# Mutational analysis of a minibinder against Csm2

The target was the CRISPR system Cms protein Csm2 from Pseudomonadota.

Target sequence: MRFTAPLDPQLFSEIAKRVAQEINESKKSANRPSQLRRFYDEIVLWEDKVRAAPDRFEEYRPFLLMMNAKAAYAQGRDVVSGEFVCLVQHTLAQVQDEKSLHLCKLFWESFMGFYKLERPKD

Starting binder sequence: GMTAEEALELYEKAMENEDDDEVFEKLMAEFDEAFRAFLKENGIKDLYSAEYSEREAEILKEASKDDGEAVVKRLLELFIEFAEEKNQ

The predicted pose of the binder on its target:
């Protein structure tokens, strides 16, 4: 998936749904919804901060990139799958400004919604 | 100053309290403050590049369950390496 124009019209629907299915199928012992939500909540936090102060994006960017380390640590504890770590990295690598961060947040919001449908119980 | 190991310890404590949202959020706020100090102390600010992203992806691909702590340390060291390159 890509967060740059032109956007795929299914980015927040079929693509997000398919990614949610793939993550749910990647490792049954990992990827509890409560654990994945913490990564989404962190993206929301930084999107809020960047939206409030767009000129400070570069100050906040390392915190977003640190989520990759957090995901890798969670994978080492068998909390998330390697496929989820790749999802985190792939989406964050596309965040270059306020606009792409906002699109990243919207994608994660859609993904979490579909993930809840795939795995309603923790 | 804040080291990679000290930041990792705060994150580890947060994960040990993953079922208590209030405690988890407090520990993650402490981690964020520690990480901000780490970034400031090491002059890290304008880090991101395609080269960084490729190196990061390679580190993450090689990660294993038994080496999760080591992978986090390597990622933190990558931050420092690229920050030093950008300061030139």

All structures and outcomes were predicted rather than measured, and may not reflect real binding.

## 1. F24D, K65S

Upon mutations F24D (helix 2) and K65S (helix 3), the complex was predicted to form less readily. Neither design could be placed reliably on the target, so contacts offered no explanation. The starting binder remained the reference, the design on which each new mutant was built.

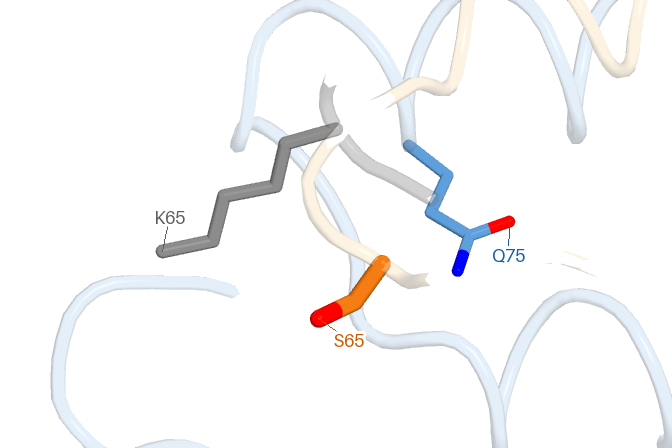
K65S near target Gln75, with the old binder laid onto the new pose, the old side chain gray, the new one orange and the target residue blue. The close-ups each come from a single predicted structure, whose polar contacts are dashed; the text follows the consensus of the predictions, so the two can differ.

## 2. Y48F, G68T

Predicted binding after Y48F (loop) and G68T (helix 4) was worse than that of the reference. The mutations removed a hydroxyl and replaced a flexible glycine, but the binding mode stayed uncertain. Neither was kept.

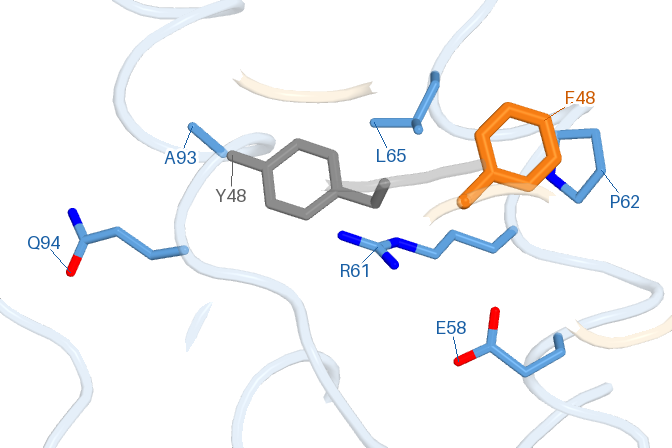
Y48F with target residues including Arg61, Pro62 and Leu65.

## 3. M28E, E56S

The mutant carrying M28E (helix 2) and E56S (helix 3) seemed, as modelled, to bind about as strongly as the reference. Moving a negative charge between helices left the interface undefined, and the reference stood.

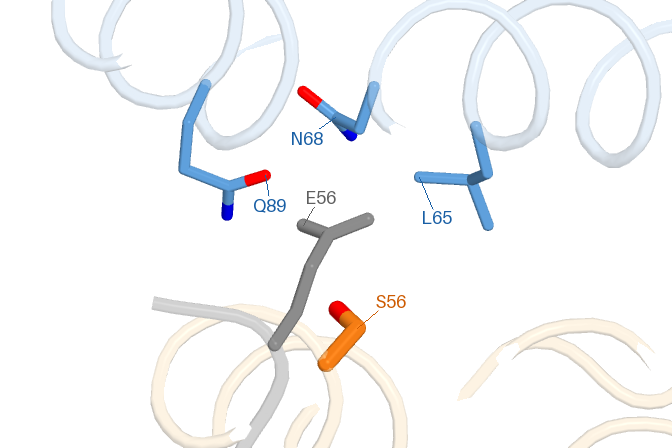
E56S with target Leu65, Asn68 and Gln89.

## 4. E16D, D19E

The E16D (helix 1) and D19E (loop) substitutions greatly enhanced predicted affinity. A well-defined complex emerged, in which binder Asp16 formed a salt bridge with target Arg77 while binder Glu19 made no lasting contact. Since charge was conserved, carboxylate placement may have mattered. This mutant became the reference.

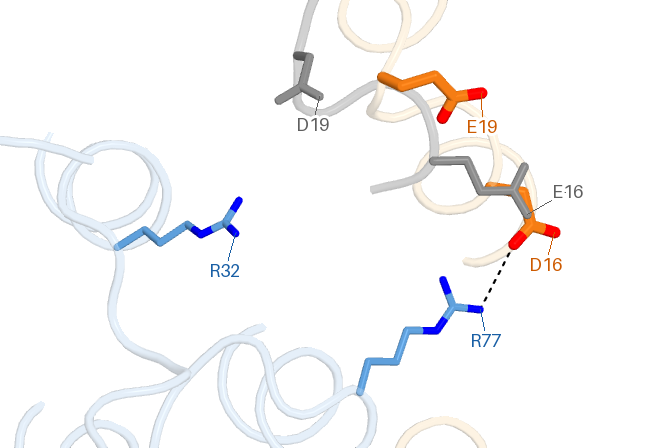
E16D and D19E with target Arg32 and Arg77.

## 5. E12L, D21E

With E12L (helix 1) and D21E (helix 2), the modelled complex formed more readily. Binder Leu12 lay against target Tyr73, as the glutamate had, and its nonpolar side chain plausibly suited the ring better. Position 21 still had no stable partner, while binder Glu18 replaced Asp16 in the salt bridge to target Arg77. Both mutations were carried forward.

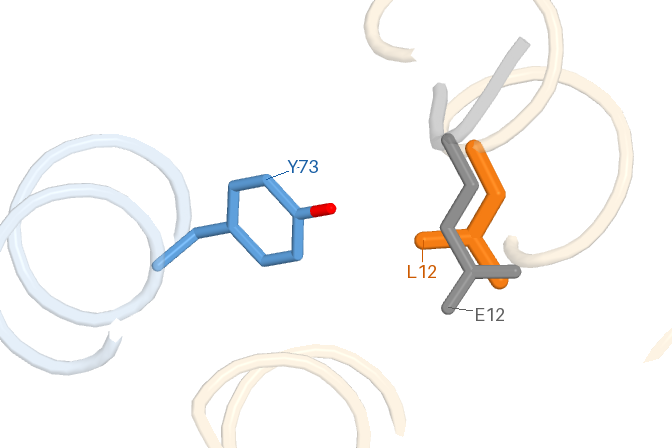
E12L with target Tyr73.

## 6. F24Y, L39V

Computed binding after F24Y and L39V, both in helix 2, was far worse than that of the reference, which was retained. Binder Leu39 had rested on target Pro62 and Phe63, whereas Phe24 had only grazed target Arg38. The mutant had no reliable placement, perhaps because valine was too short or the added hydroxyl was poorly accommodated.

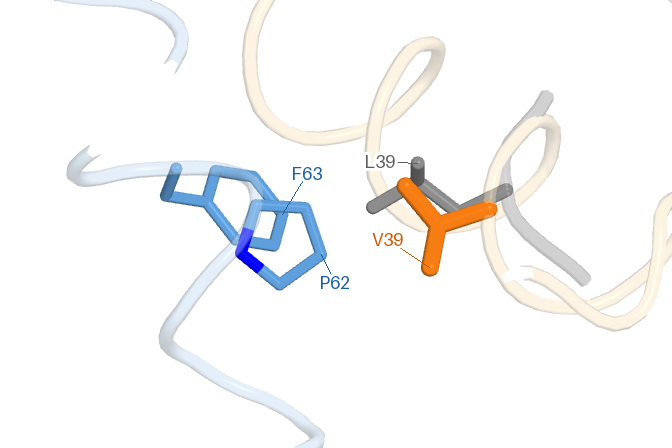
L39V with target Pro62 and Phe63.

## 7. D32N, G68P, E69R, L75F

The mutant combining D32N (helix 2) with G68P, E69R and L75F (helix 4) was predicted to bind far more strongly. Marginal contacts became firm packing, for binder Asn32 against target Phe63 and for binder Pro68 against target Tyr73 and Gly76. The larger Phe75 kept the contact with target Ala69 and added Asn68, while binder position 69 stayed peripheral.

Elsewhere, binder Glu18 gained a backbone hydrogen bond to target Arg38 and binder Phe79 reached target Met66, although binder Leu60, Val71 and Val72 gave up some packing. Removing charge beside an aromatic ring and filling space along helix 4 may both have helped. All four mutations entered the reference.

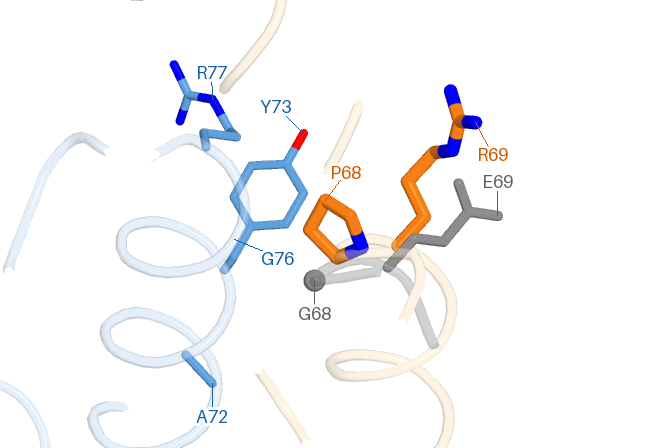
G68P and E69R with target Ala72, Tyr73, Gly76 and Arg77.

## 8. E18D, F24Y

The E18D (loop) and F24Y substitutions sharply reduced predicted affinity and were discarded. Binder Glu18 had formed salt bridges with target Arg38 and Arg77. Aspartate kept the backbone hydrogen bond but lost the Arg38 bridge, presumably for lack of reach. Binder Tyr24 only brushed that arginine, against which the phenylalanine had packed.

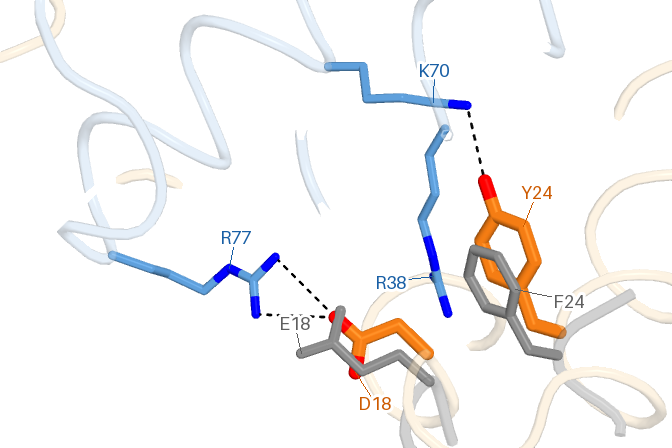
E18D and F24Y with target Arg38, Lys70 and Arg77.

## 9. K45T, Y48A, E56H, S64P

Upon K45T and Y48A (loop) plus E56H and S64P (helix 3), the complex was expected to form less readily. Truncating binder Tyr48 removed packing against target Arg61 and Gln96. Binder Glu56 had hydrogen-bonded to target Asn68 and Gln89, but histidine kept only the Asn68 bond. Positions 45 and 64 lost faint contacts, and proline may have strained its helix. None was kept.

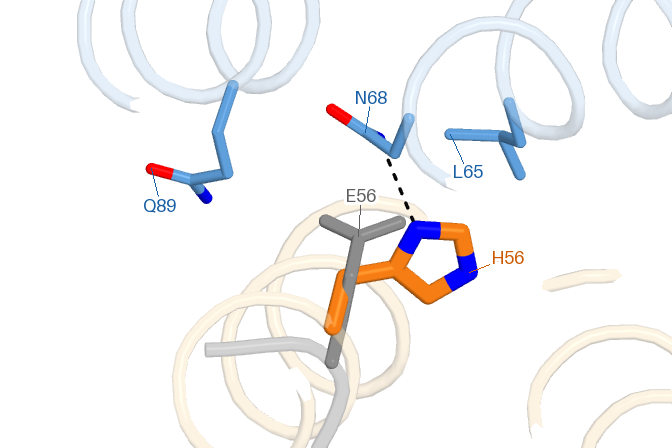
E56H with target Leu65, Asn68 and Gln89.

## 10. E18S, P68F

Predicted binding after E18S and P68F was far worse, leaving the reference unchanged. No dependable complex was found. Serine lacked the charge that had paired with target Arg38 and Arg77, and phenylalanine may have been too bulky for the proline's place against target Tyr73 and Gly76.

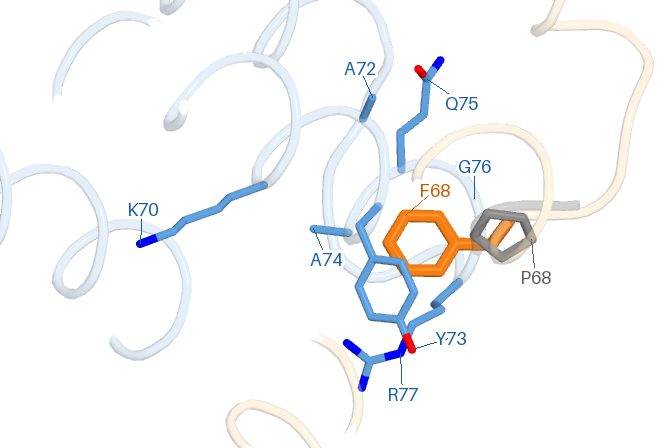
P68F laid onto the earlier design's pose, with target residues including Tyr73 and Gly76.

## 11. A57D, K86Q

The mutant carrying A57D (helix 3) and K86Q (helix 4) appeared in the prediction to bind less strongly, and was dropped. Neither position engaged the target consistently before or after, so contacts did not explain the loss.

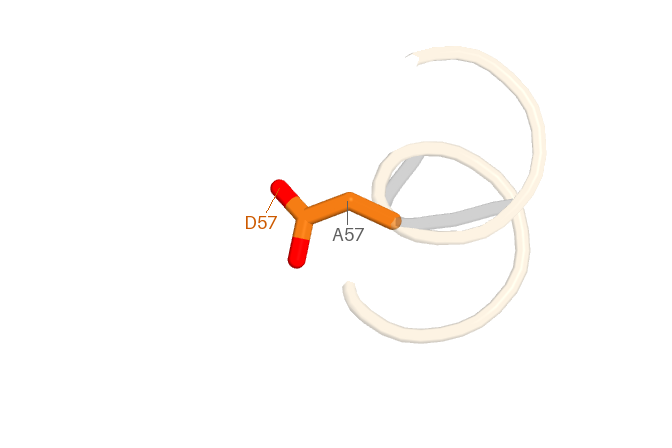
A57D, with no target residue near enough to be drawn.

## 12. F35H, L60I, V71I, F79K

Together, F35H (helix 2), L60I (helix 3), V71I and F79K (both helix 4) greatly reduced computed affinity. Binder Phe35 and Phe79 had jointly covered target Pro62, Phe63, Leu65 and Met66, a nonpolar patch probably ill suited to histidine and lysine. Binder Leu60 had contacted target Val85 and Gln89, while Val71 had skimmed target Ala72. The mutant lacked a clear binding mode and was not kept.

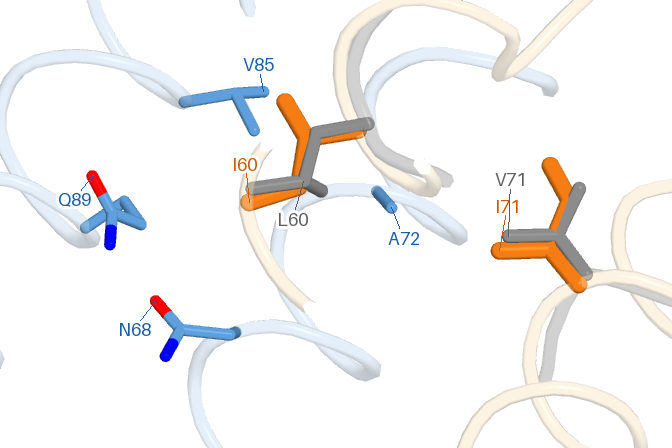
L60I and V71I with target Asn68, Ala72, Val85 and Gln89.

## 13. E18D, D46N, E56H, A83G

With E18D, D46N (loop), E56H and A83G (helix 4), the modelled complex formed far less readily. Binder Asp18 made neither arginine salt bridge, and His56 lacked the hydrogen bonds to target Asn68 and Gln89. D46N removed a like charge near target Glu58, but any benefit was apparently outweighed. Position 83 stayed outside the interface. The reference was retained.

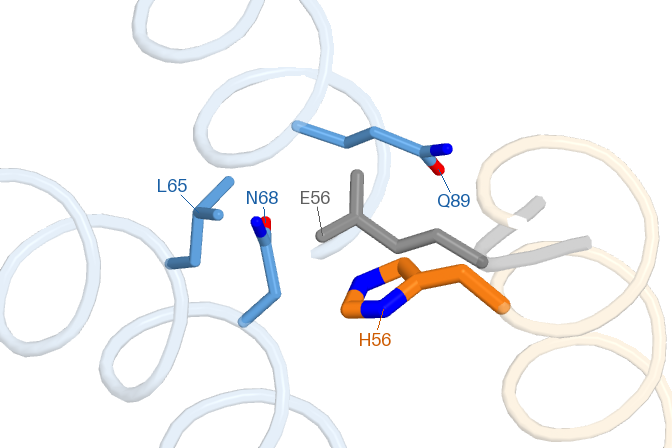
E56H beside target Leu65, Asn68 and Gln89.

## 14. F24Y, E56H

Binding after F24Y and E56H was predicted to be far worse, and neither was adopted. Binder Tyr24 still lay against target Arg38, but His56 exchanged the glutamate's hydrogen bonds for packing against target Leu65, possibly a poor trade. Binder Tyr48 also left target Arg61 and Gln96, and binder Phe79 left target Met66.

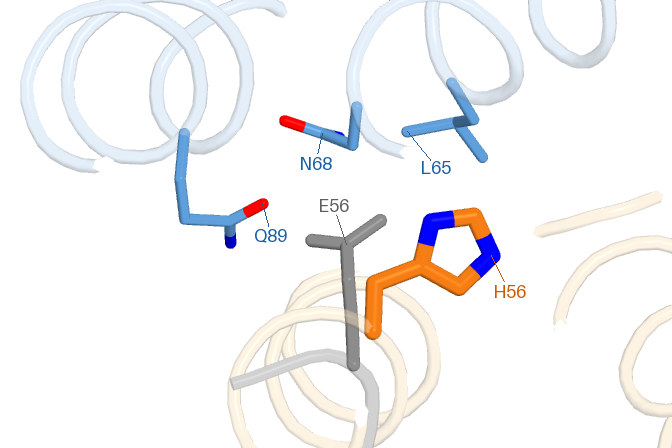
E56H near target Leu65, Asn68 and Gln89.

## 15. M15Q, E18D, E21A, L60M

The mutant with M15Q (helix 1), E18D, E21A and L60M seemed, as computed, to bind far less strongly. It could not be positioned reliably and was set aside. Binder Met15 had packed against target Tyr73, where polar glutamine may have fitted poorly. The other mutations shortened or removed acids near target Arg38 and reshaped the side chain facing target Val85.

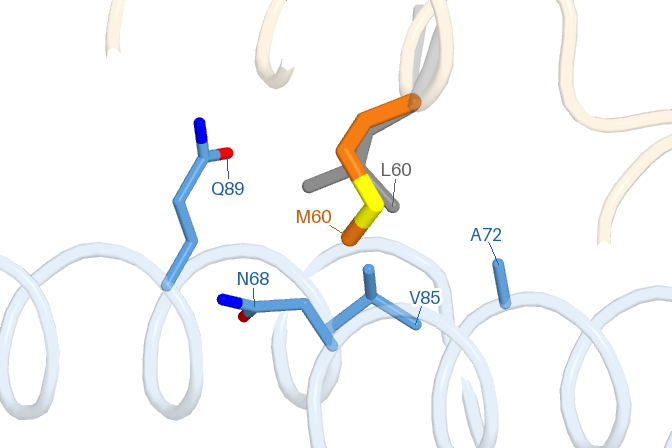
L60M with target Asn68, Ala72, Val85 and Gln89.

## 16. F31G, Y48I

The F31G (helix 2) and Y48I substitutions strongly reduced expected affinity and were discarded. Glycine removed the packing against target Met66 and may have loosened the helix, while binder Ile48 reached target Arg61 but not Gln96. Contacts along binder helix 1 rearranged, and binder Glu18 lost its salt bridges.

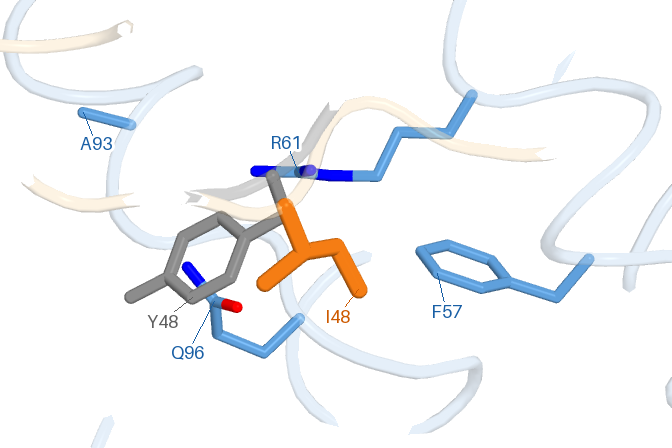
Y48I with target Phe57, Arg61, Ala93 and Gln96.

## 17. M15L, E21R, R36L, Y48W

Upon M15L, E21R, R36L (helix 2) and Y48W, the complex was predicted to form far less readily. Binder Met15, Arg36 and Tyr48 had lain against target Tyr73, Phe63 and Arg61, respectively, and E21R placed a potentially repulsive charge near target Arg38. Without a trustworthy pose, the cause remained open. The reference stood.

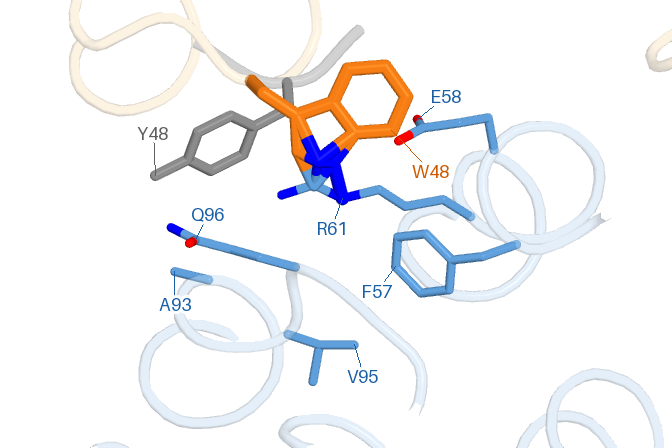
Y48W with target residues including Glu58, Arg61 and Gln96.

## 18. R36M, L76Y

Modelled binding after R36M and L76Y (helix 4) was far worse, and neither was kept. The interface was no longer defined. Binder Leu76 had rested against target Met66, where tyrosine may have been too large, and methionine may not have reproduced the arginine's fit against target Phe63.

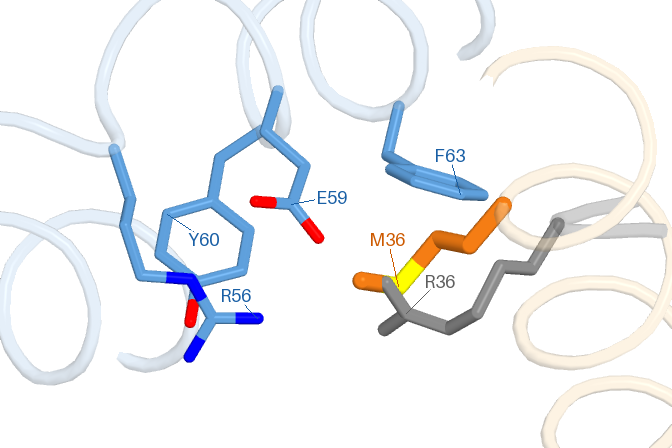
R36M with target Arg56, Glu59, Tyr60 and Phe63.

## 19. Y11I, E18D

The mutant with Y11I (helix 1) and E18D was expected to bind far less strongly, and was dropped. Isoleucine lost the tyrosine's packing against target Lys70 and Tyr73, and binder Asp18 held only target Arg77. The binder shifted, its Leu12 leaving target Tyr73 and its Phe35 leaving target Pro62, which suggested that one or both replaced residues had anchored the pose.

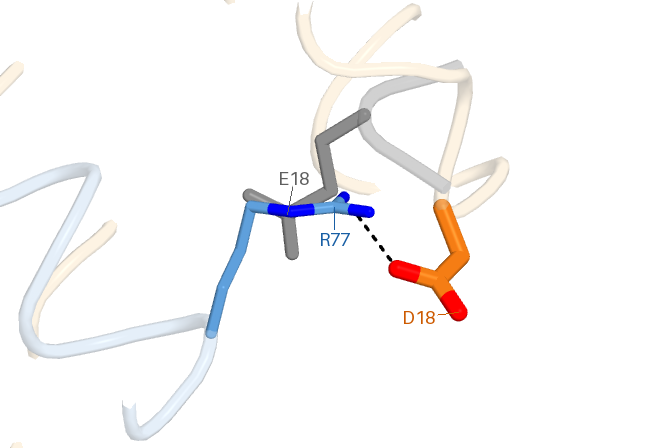
E18D with target Arg77, the old binder laid onto the new pose.

## Final design and interface preferences

Mutant 7 was the best design, with far stronger predicted binding than the starting binder. It carried E12L, E16D, D19E, D21E, D32N, G68P, E69R and L75F.

Final binder sequence: GMTAEEALELYLKAMDNEEDEEVFEKLMAEFNEAFRAFLKENGIKDLYSAEYSEREAEILKEASKDDPRAVVKRFLELFIEFAEEKNQ

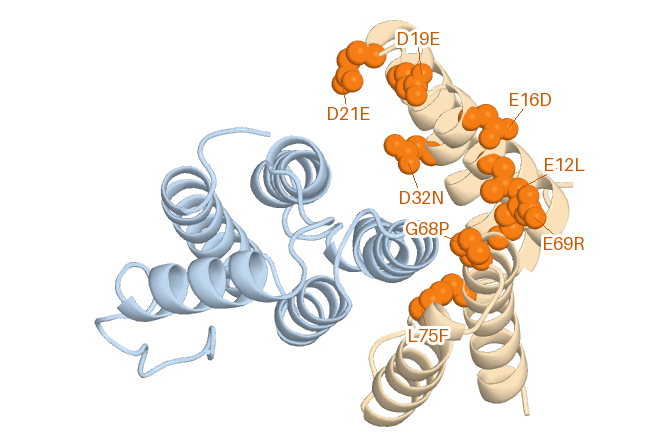
The final complex, with the target pale blue, the binder pale orange and side chains that differ from the start as orange spheres.

No mutation was tested alone, so preferences at individual positions were inferred. The predictions favored hydrophobic coverage of target Pro62, Phe63, Leu65 and Met66 by binder Phe31, Phe35, Leu39, Leu47, Tyr52, Leu76 and Phe79, bordered by neutral Asn32 and long Arg36. Around target Tyr73, they favored aromatic or nonpolar binder residues: Tyr11, Leu12, Met15, Val72 and compact Pro68. Binder Tyr48, Leu60 and Phe75 extended the packing to target Arg61, Val85 and Ala69, respectively.

At the polar sites, the predictions favored glutamate, with binder Glu18 spanning target Arg38 and Arg77 and binder Glu56 hydrogen-bonding to target Asn68 and Gln89. They disfavored binders that shortened Glu18, placed histidine at 56 or tyrosine at 24, replaced Tyr48, enlarged Pro68 or Leu76, or substituted polar residues or glycine for the phenylalanines covering the hydrophobic patch.